# Side-chain substitutions in an antibody Fv against a stress-response A/B barrel protein

A single tryptophan sits on a strand at the binding site of the target, a stress-response A/B barrel domain-containing protein. Much of the remaining site is helical and rich in lysines and acidic residues. The binder is an antibody Fv, varied in steps that are each compared with the baseline, the best design so far. All structures, and all judgements of whether binding rises, falls or holds, are computed rather than measured.

Target sequence: MIKHIVMWKLKENDKDNDKFENAKTIKNKLESLNGVIPEIKYIEVGVNSEKFENNYDVVLVSEFDSFEDLDIYQKHPEHVKVGKFVKSVAEIRTAVDYEF

Starting design: VH: EVQLVQSGAEVKKPGESLKISCKGSGYTFTEHSIGWVRQMPGKGLEWMGIINVGYGFTRYSPSFQGQVTISADKSITTAYLQWSSLKASDTAMYYCAREGDWWDYNALDLWGQGTLVTVSS VL: DIVMTQTPLSSPVTLGQPASISCRSSQSSDDDDDDLFRSWLQQRPGQPPRLLIYEASKRASGVPDRFSGSGAGTDFTLKISRVEAEDVGVYYCMQSLQYPYTFGGGTKVEIK

The predicted pose of the binder on its target:
């Protein structure tokens, strides 16, 4: 099986907590792919606690049967829609993919 | 300067093997897929297949399955298109093209300059 | 496989006049999702293809604003508002919704 872990640092906003609202939106959009994209075997999105301002803001933890299934997930039309929102609010992305 | 640079033109005879290359630079090679496109003389574009460089798996158009081999070497940021036995009908221009990042493009956003392959008796 | 039917095959145009190129996908009934996976390529004489339009209507970097794209269901259009000499070449539509990726047959734009 494959573990796909992604972390994002989001763009800051000077007006209010738009960063935290955007993190929640990312969580809702990504977790909504469960049951829509059958290759997803596990999906969880965590939002960083406000207490830790130097941490990254959002983490995706997901599982797939193979790297081919991970690629199908990434290129799936519904994932591409979510990815466009994430890109509009994200500053940094980093990822780890490993077999387990 | 993000670019794909292909190997030079080839003149071959039927039955010979050939491996042409596509070197990526100026970006993270393993975060993108590399596709290969054939253009026969005076004709349109034909998608041959693609390699996910990071994960190392390939997909072929049904028309090219079993006809060519697509591969990559991550250590030198290079993708390859390979024939075990060339035919005169393989005479064409061959392009490599990069597929966009996971969130950015579902298009071929960067193209190599092309490699002309001429196969004649 | 998704078939991309492109018209016209040739578009001779007077300098400064508009050109319009159509592409139809064999997939029926899809909505805005199809737009995400539609692009237009330009191939000038003797050059490799280059990306002009992605996501049906977004111009790639460095593409002049006289180029515009639109999509409605399976029908996609590339327009050049005022053709210039440098716009001579062959234009291809492409789908990247599913493998194998496929191209339209091409439209040659030339100055008459």
């Amino acid at each position: 099986m494959i573990k796909h872990i992604v972390m994002w640092k989001l763009k800051e906003n000077d007006k209010d907590n738009d960063k935290f609202e955007n993190a929640k939106t990312i969580k809702n959009k990504l977790e909504s792919l469960n049951g829509v994209i059958p290759e997803i075997k596990y999906i969880e999105v965590g939002v960083n606690s406000e207490k830790f301002e130097n941490n990254y803001d959002v983490v995706l933890v997901s599982e797939f049967d193979s790297f081919e299934d991970l690629d199908i997930y990434q290129k799936h039309p519904e994932h591409v829609k979510v990815g466009k929102f994430v890109k509009s609010v994200a500053e940094i992305r980093t990822a780890v993919d490993y077999e387990f | 300067e993000v670019q794909l640079v292909q190997s030079g033109a080839e003149v071959k005879k039927p039955g010979e093997s050939l491996k042409i290359s596509c070197k990526g630079s100026g970006y993270t090679f393993t975060e993108h897929s590399i596709g290969w496109v054939r253009q026969m003389p005076g004709k349109g574009l034909e998608w041959m297949g693609i390699i996910n460089v990071g994960y190392g798996f390939t997909r072929y158009s049904p028309s090219f399955q079993g006809q060519v081999t697509i591969s990559a070497d991550k250590s030198i940021t290079t993708a390859y298109l390979q024939w075990s036995s060339l035919k005169a009908s393989d005479t064409a221009m061959y392009y490599c093209a990069r597929e966009g990042d996971w969130w950015d493009y579902n298009a071929l956003d960067l193209w190599g300059q092309g490699t002309l392959v001429t196969v004649s008796s | 496989d998704i078939v991309m039917t492109q018209t016209p095959l040739s578009s001779p145009v007077t300098l400064g006049q508009p050109a319009s190129i159509s592409c139809r996908s064999s997939q029926s009934s899809d909505d805005d999702d199809d737009d995400l996976f539609r692009s237009w390529l330009q191939q000038r004489p003797g050059q490799p293809p280059r990306l002009l339009i992605y996501e049906a209507s977004k111009r790639a970097s460095g593409v002049p604003d006289r180029f515009s794209g639109s999509g409605a269901g399976t029908d996609f259009t590339l327009k050049i508002s005022r053709v210039e000499a440098e716009d001579v070449g062959v234009y291809y539509c492409m789908q990247s919704l599913q493998y194998p990726y496929t191209f339209g047959g091409g439209t040659k734009v030339e100055i008459k």

Binder residues are marked heavy or light and numbered sequentially along each chain, without an antibody numbering scheme.

## 1. Light D33→Y

In the light D33→Y variant, the predicted hold on the target is essentially unchanged. This CDR-L1 aspartate forms a salt bridge with target K81 but lies near the like-charged E78. Tyrosine rests against target P77 and K81, so added packing and relief from repulsion may offset the lost bridge. The baseline stays.

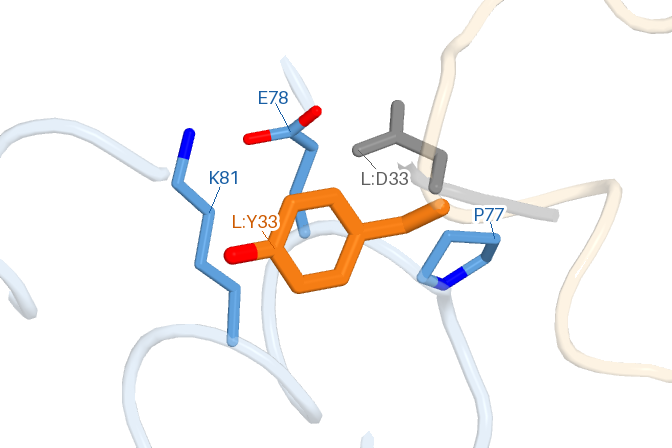
Light D33→Y, with the old side chain in gray, the new one in orange and target P77, E78 and K81 in blue. These views use one predicted model apiece and draw its polar contacts as dashes; only those that persist from model to model count as bonds in the text.

## 2. Light E55→W

When light E55→W is introduced, modelled binding is left much as it was. In CDR-L2, glutamate pairs with target K84, whereas tryptophan lies against K84 and K87. Contact with the lysines' hydrocarbon stems plausibly replaces the charge pair, and the substitution is not kept.

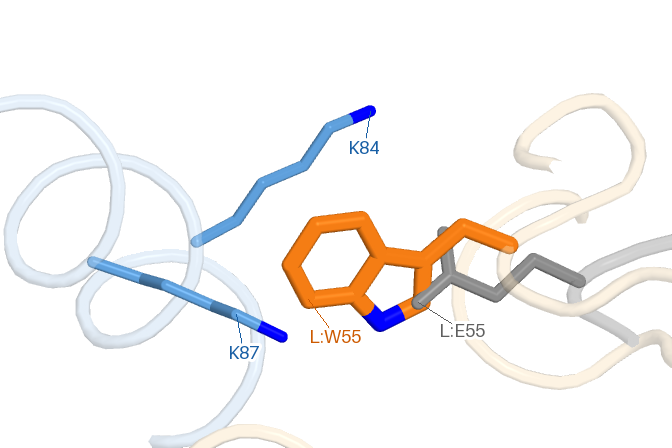
Light E55→W beside target K84 and K87.

## 3. Heavy F57→R

The interface predicted for heavy F57→R is far worse than the baseline's. The CDR-H2 phenylalanine lies against target E68 and D71 on a helix. Arginine might seem suited to these acids, but it cannot be placed reliably, so loss of ring packing is only a possible explanation. Phenylalanine stays.

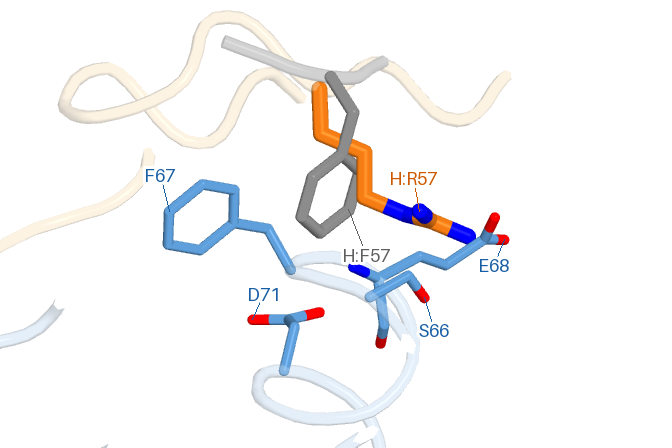
Heavy F57→R, laid onto the earlier design's pose, with target S66, F67, E68 and D71.

## 4. Light Y99→W

For light Y99→W, predicted affinity is about the same. The CDR-L3 tyrosine's hydrogen bond to target K75 disappears, and tryptophan finds no lasting contact. Heavy S33 gains a hydrogen bond to that lysine and heavy D104 a salt bridge to target K84, which may compensate. The baseline is retained.

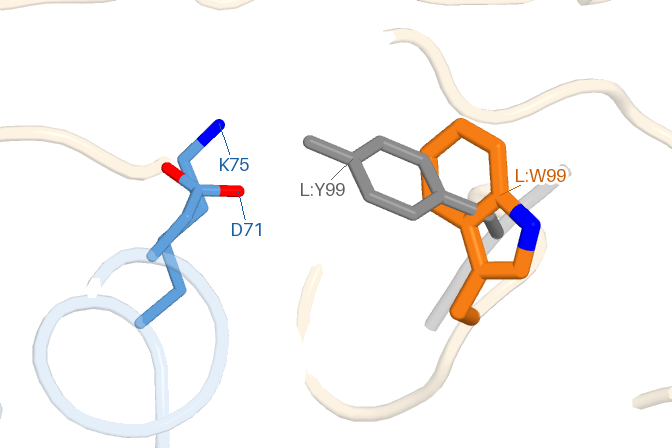
Light Y99→W near target D71 and K75.

## 5. Heavy D104→A

Modelled with the target, heavy D104→A seems no different as a binder. The CDR-H3 aspartate lies against target K87 and pairs with its charge, while alanine only grazes it. That bridge appears dispensable in this baseline, perhaps helped by a new contact between heavy F57 and target F67. Aspartate remains.

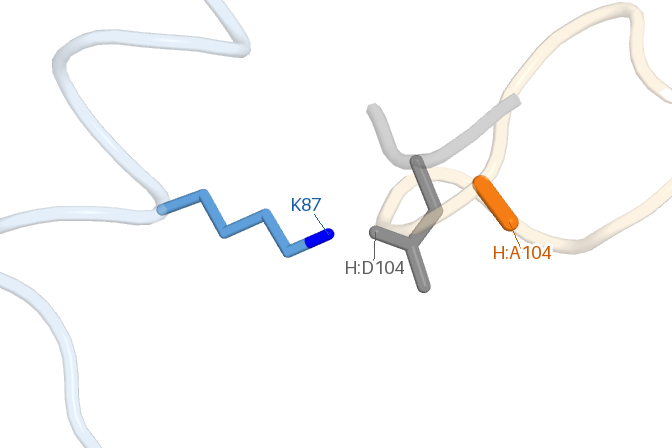
Heavy D104→A beside target K87.

## 6. Heavy N52→P

Heavy N52→P is predicted to bind more weakly than the baseline. Proline still touches target D71 but cannot donate the asparagine's hydrogen bond. Nearby heavy Y55 also loses its bond to target D97, suggesting that proline disturbs CDR-H2 more widely. The substitution is dropped.

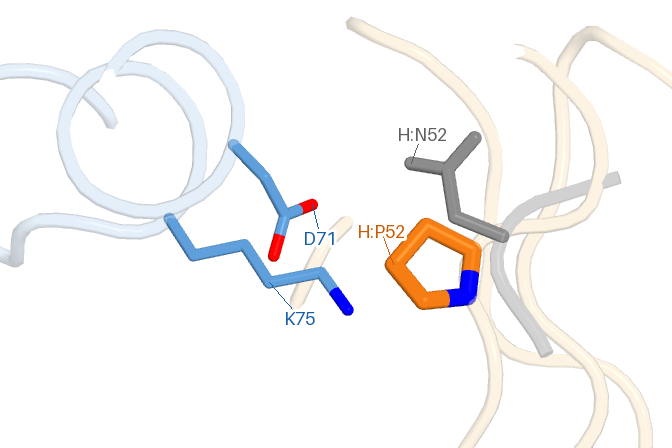
Heavy N52→P with target D71 and K75.

## 7. Heavy W103→E

With heavy W103→E, the computed hold on the target is about the same. The CDR-H3 tryptophan spans target G83, K87 and R93, while glutamate touches only K87 and forms a salt bridge there. A charge pair apparently can stand in for broad packing, but tryptophan stays in the baseline.

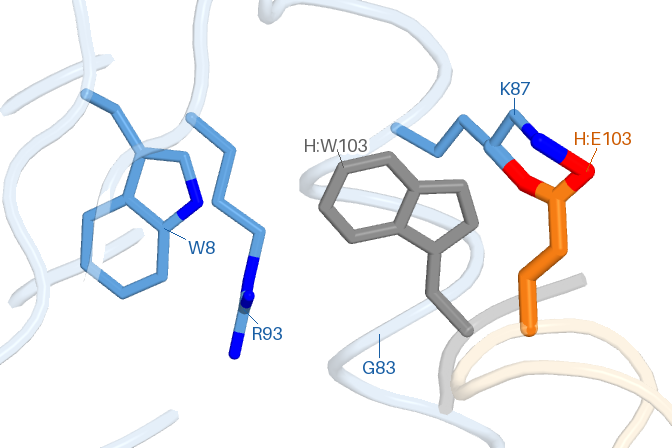
Heavy W103→E with target W8, G83, K87 and R93.

## 8. Heavy W102→Y

Introducing heavy W102→Y improves predicted binding. This CDR-H3 tryptophan contacts target W8, H79 and R93, and tyrosine keeps only the strand residue R93. Meanwhile, heavy S33 gains a hydrogen bond to target K75. The smaller ring may let the neighbouring loops settle better despite touching less itself. This variant becomes the baseline.

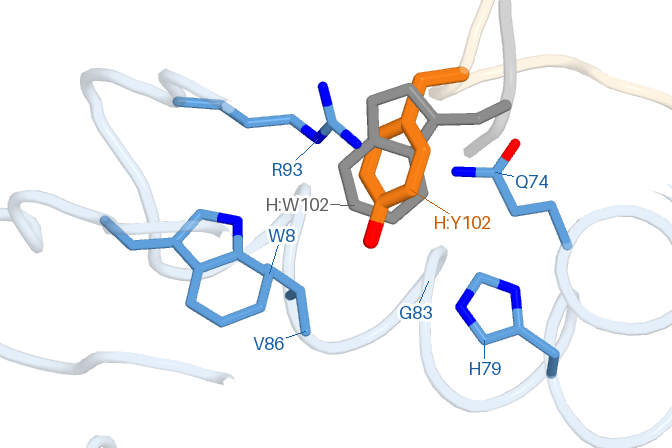
Heavy W102→Y among target W8, Q74, H79, G83, V86 and R93.

## 9. Light D33→W and light Y99→L

Together, light D33→W and Y99→L give a poorer predicted interface. Tryptophan exchanges the salt bridge to target K81 for packing against P77 and K81, and leucine loses the hydrogen bond to target K75. Both positions tolerate other single substitutions in the earlier baseline, so neither can be singled out. The pair is dropped.

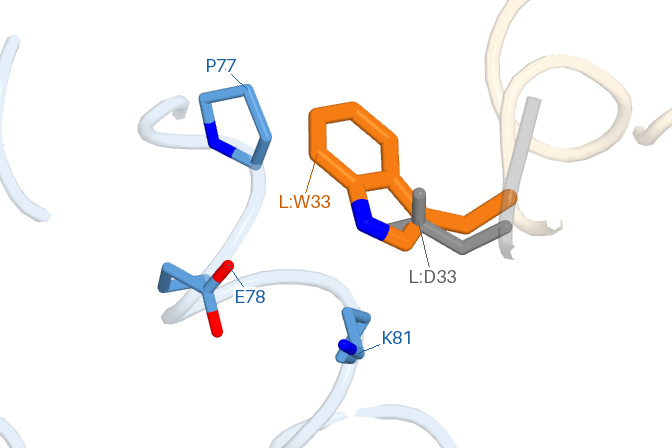
Light D33→W with target P77, E78 and K81.

## 10. Heavy Y102→W and light F37→S

For heavy Y102→W with light F37→S, expected affinity is reduced. The restored tryptophan touches target Q74, H79 and R93, and the bond from heavy S33 to target K75 disappears. In CDR-L1, serine gives up phenylalanine's nonpolar contact with target P77 and V80. Reversing step 8 could itself explain the decline, leaving serine's cost uncertain. Neither is kept.

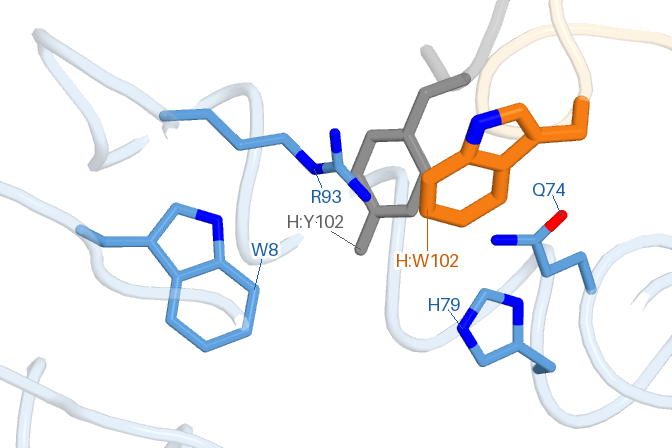
Heavy Y102→W with target W8, Q74, H79 and R93.

## 11. Heavy D104→S and heavy N106→D

The variant carrying heavy D104→S and N106→D is modelled as a weaker binder. In this baseline, heavy D104 bridges both target K84 and K87, whereas serine merely brushes K87. Heavy position 106 trades a marginal contact with target K84 for one with K75. The lost bridges are a plausible cause, although this step does not separate the substitutions. Both are dropped.

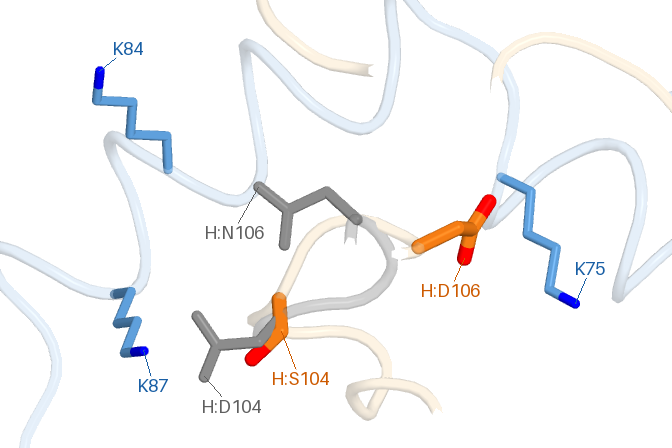
Heavy D104→S and N106→D with target K75, K84 and K87.

## 12. Heavy D104→G

Heavy D104→G is computed to bind less strongly than the baseline. Glycine loses the bridges to target K84 and K87 and may also loosen the loop. The tolerance of alanine in step 5 could reflect its stiffer backbone, or the fact that aspartate bridges only K87 in that baseline. Aspartate is retained.

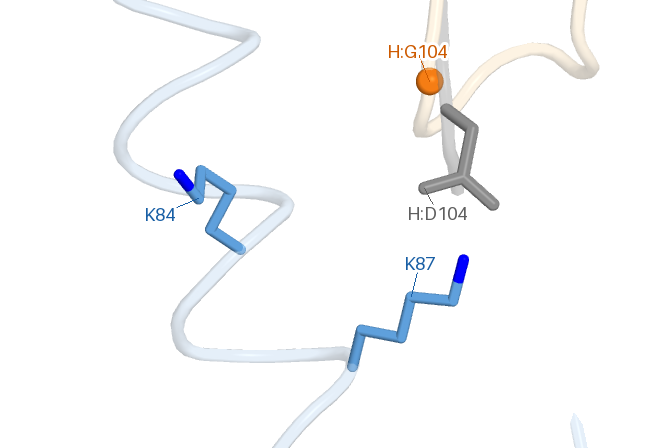
Heavy D104→G beside target K84 and K87.

## 13. Heavy Y105→H

In the heavy Y105→H variant, the predicted hold is weaker. The CDR-H3 tyrosine rests against target Q74 and K75, while histidine makes no persistent contact. Its smaller, more polar ring probably covers this helical patch less well, and packing gained elsewhere does not make up the difference. Tyrosine stays.

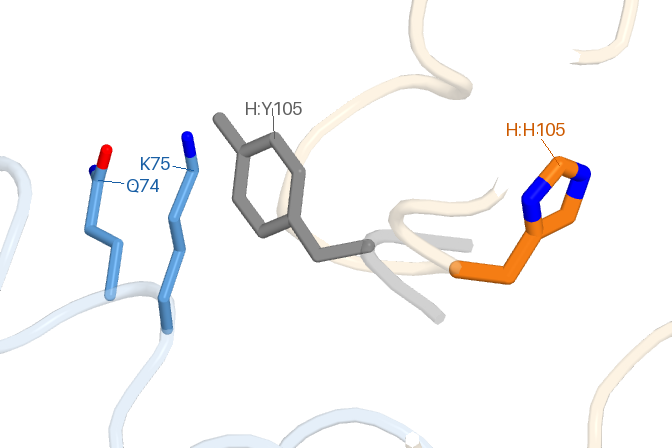
Heavy Y105→H beside target Q74 and K75.

## 14. Heavy A107→I and light K58→E

When heavy A107→I and light K58→E are introduced, modelled binding improves. In CDR-H3, isoleucine just reaches target K84, where alanine has no stable contact. Light position 58, in CDR-L2, makes no stable contact before or after, though a negative charge may suit the lysine-rich surface. Elsewhere, heavy W103 gains contact with target A90 and light D33 no longer sits close to target E78, while heavy Y55 loses target L70 and light Y99 its bond to target K75. These contacts do not clearly explain the gain, and neither substitution can be credited alone. Both enter the baseline.

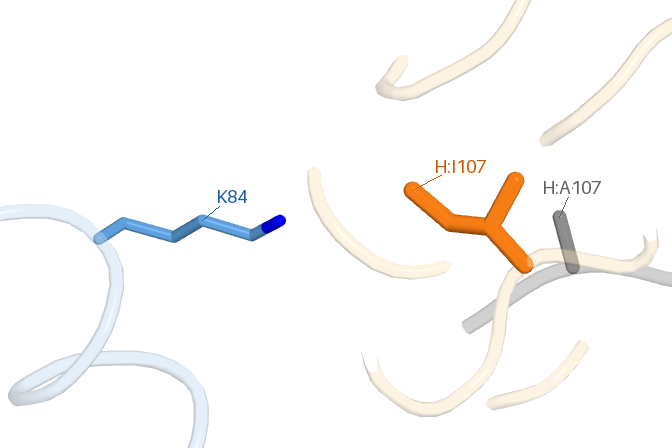
Heavy A107→I near target K84.

## 15. Heavy G54→K

The predicted interface for heavy G54→K is about equal to the baseline's. Neither residue at this CDR-H2 position engages the target steadily, and heavy Y55 loses its hydrogen bond to target D97 without evident cost. Glycine remains.

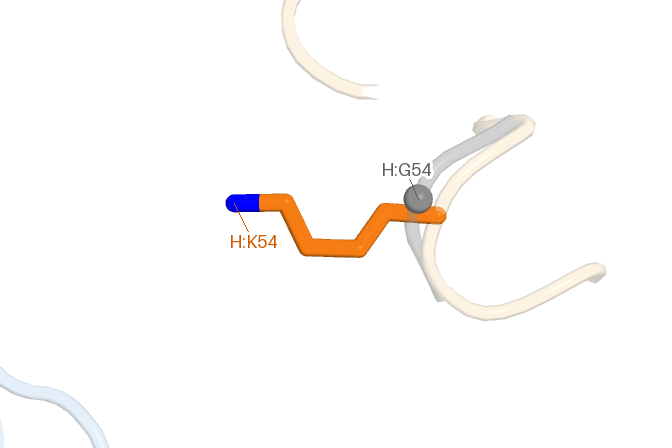
Heavy G54→K, with no target residue close enough to be drawn.

## 16. Light D33→E

For light D33→E, predicted affinity is essentially unaltered. Both acids rest against target K81, so the extra methylene appears to add little. The baseline stands.

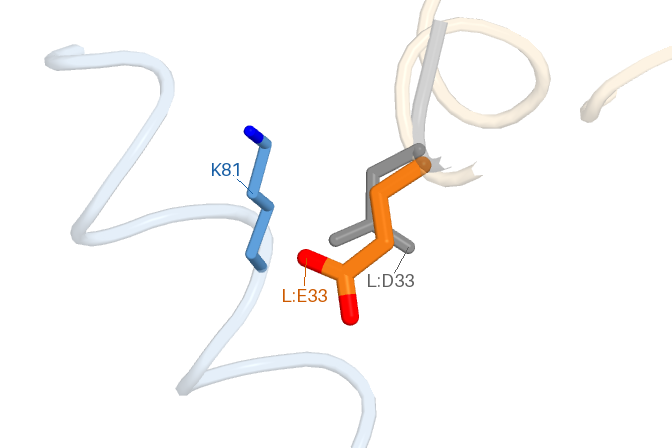
Light D33→E beside target K81.

## The best design and what the target favors

The best design is that of step 14, carrying heavy W102→Y, heavy A107→I and light K58→E. It is predicted to bind far better than the starting design, with moderate confidence in the modelled interface.

Final design: VH: EVQLVQSGAEVKKPGESLKISCKGSGYTFTEHSIGWVRQMPGKGLEWMGIINVGYGFTRYSPSFQGQVTISADKSITTAYLQWSSLKASDTAMYYCAREGDYWDYNILDLWGQGTLVTVSS VL: DIVMTQTPLSSPVTLGQPASISCRSSQSSDDDDDDLFRSWLQQRPGQPPRLLIYEASERASGVPDRFSGSGAGTDFTLKISRVEAEDVGVYYCMQSLQYPYTFGGGTKVEIK

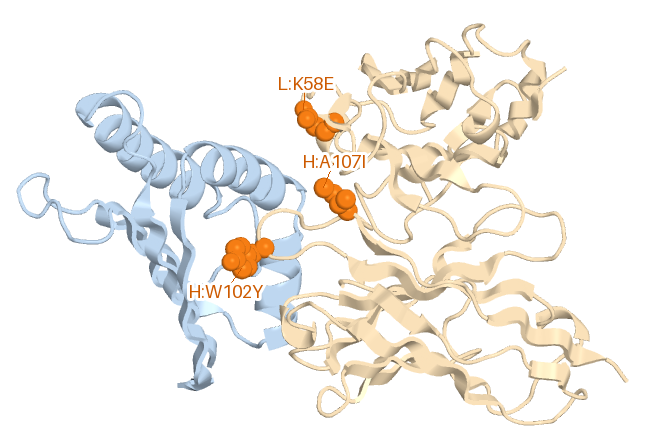
The final complex, with the target in pale blue, the binder in pale orange and side chains that differ from the start as orange spheres.

The predictions favor aromatic rings against the target's helices, most clearly heavy F57 at target E68 and heavy Y105 at target Q74 and K75. At target R93, they prefer tyrosine to tryptophan in heavy position 102. Light F37 covers target P77 and V80, though its contribution is not isolated, and heavy W103 packs broadly, though the starting design tolerates glutamate there.

Around these rings, the favored design supplies polar partners. Heavy N52 and R59 meet target D71, heavy S33 and E99 meet target K75, and heavy D104 bridges target K84 and K87. Heavy I107 and light E58 are favored as a pair, whereas larger rings introduced singly at light positions 33, 55 and 99 bring no predicted gain. The predictions argue against arginine at heavy 57, proline at heavy 52, histidine at heavy 105 and, once heavy Y102 is present, glycine in place of the acid at heavy 104.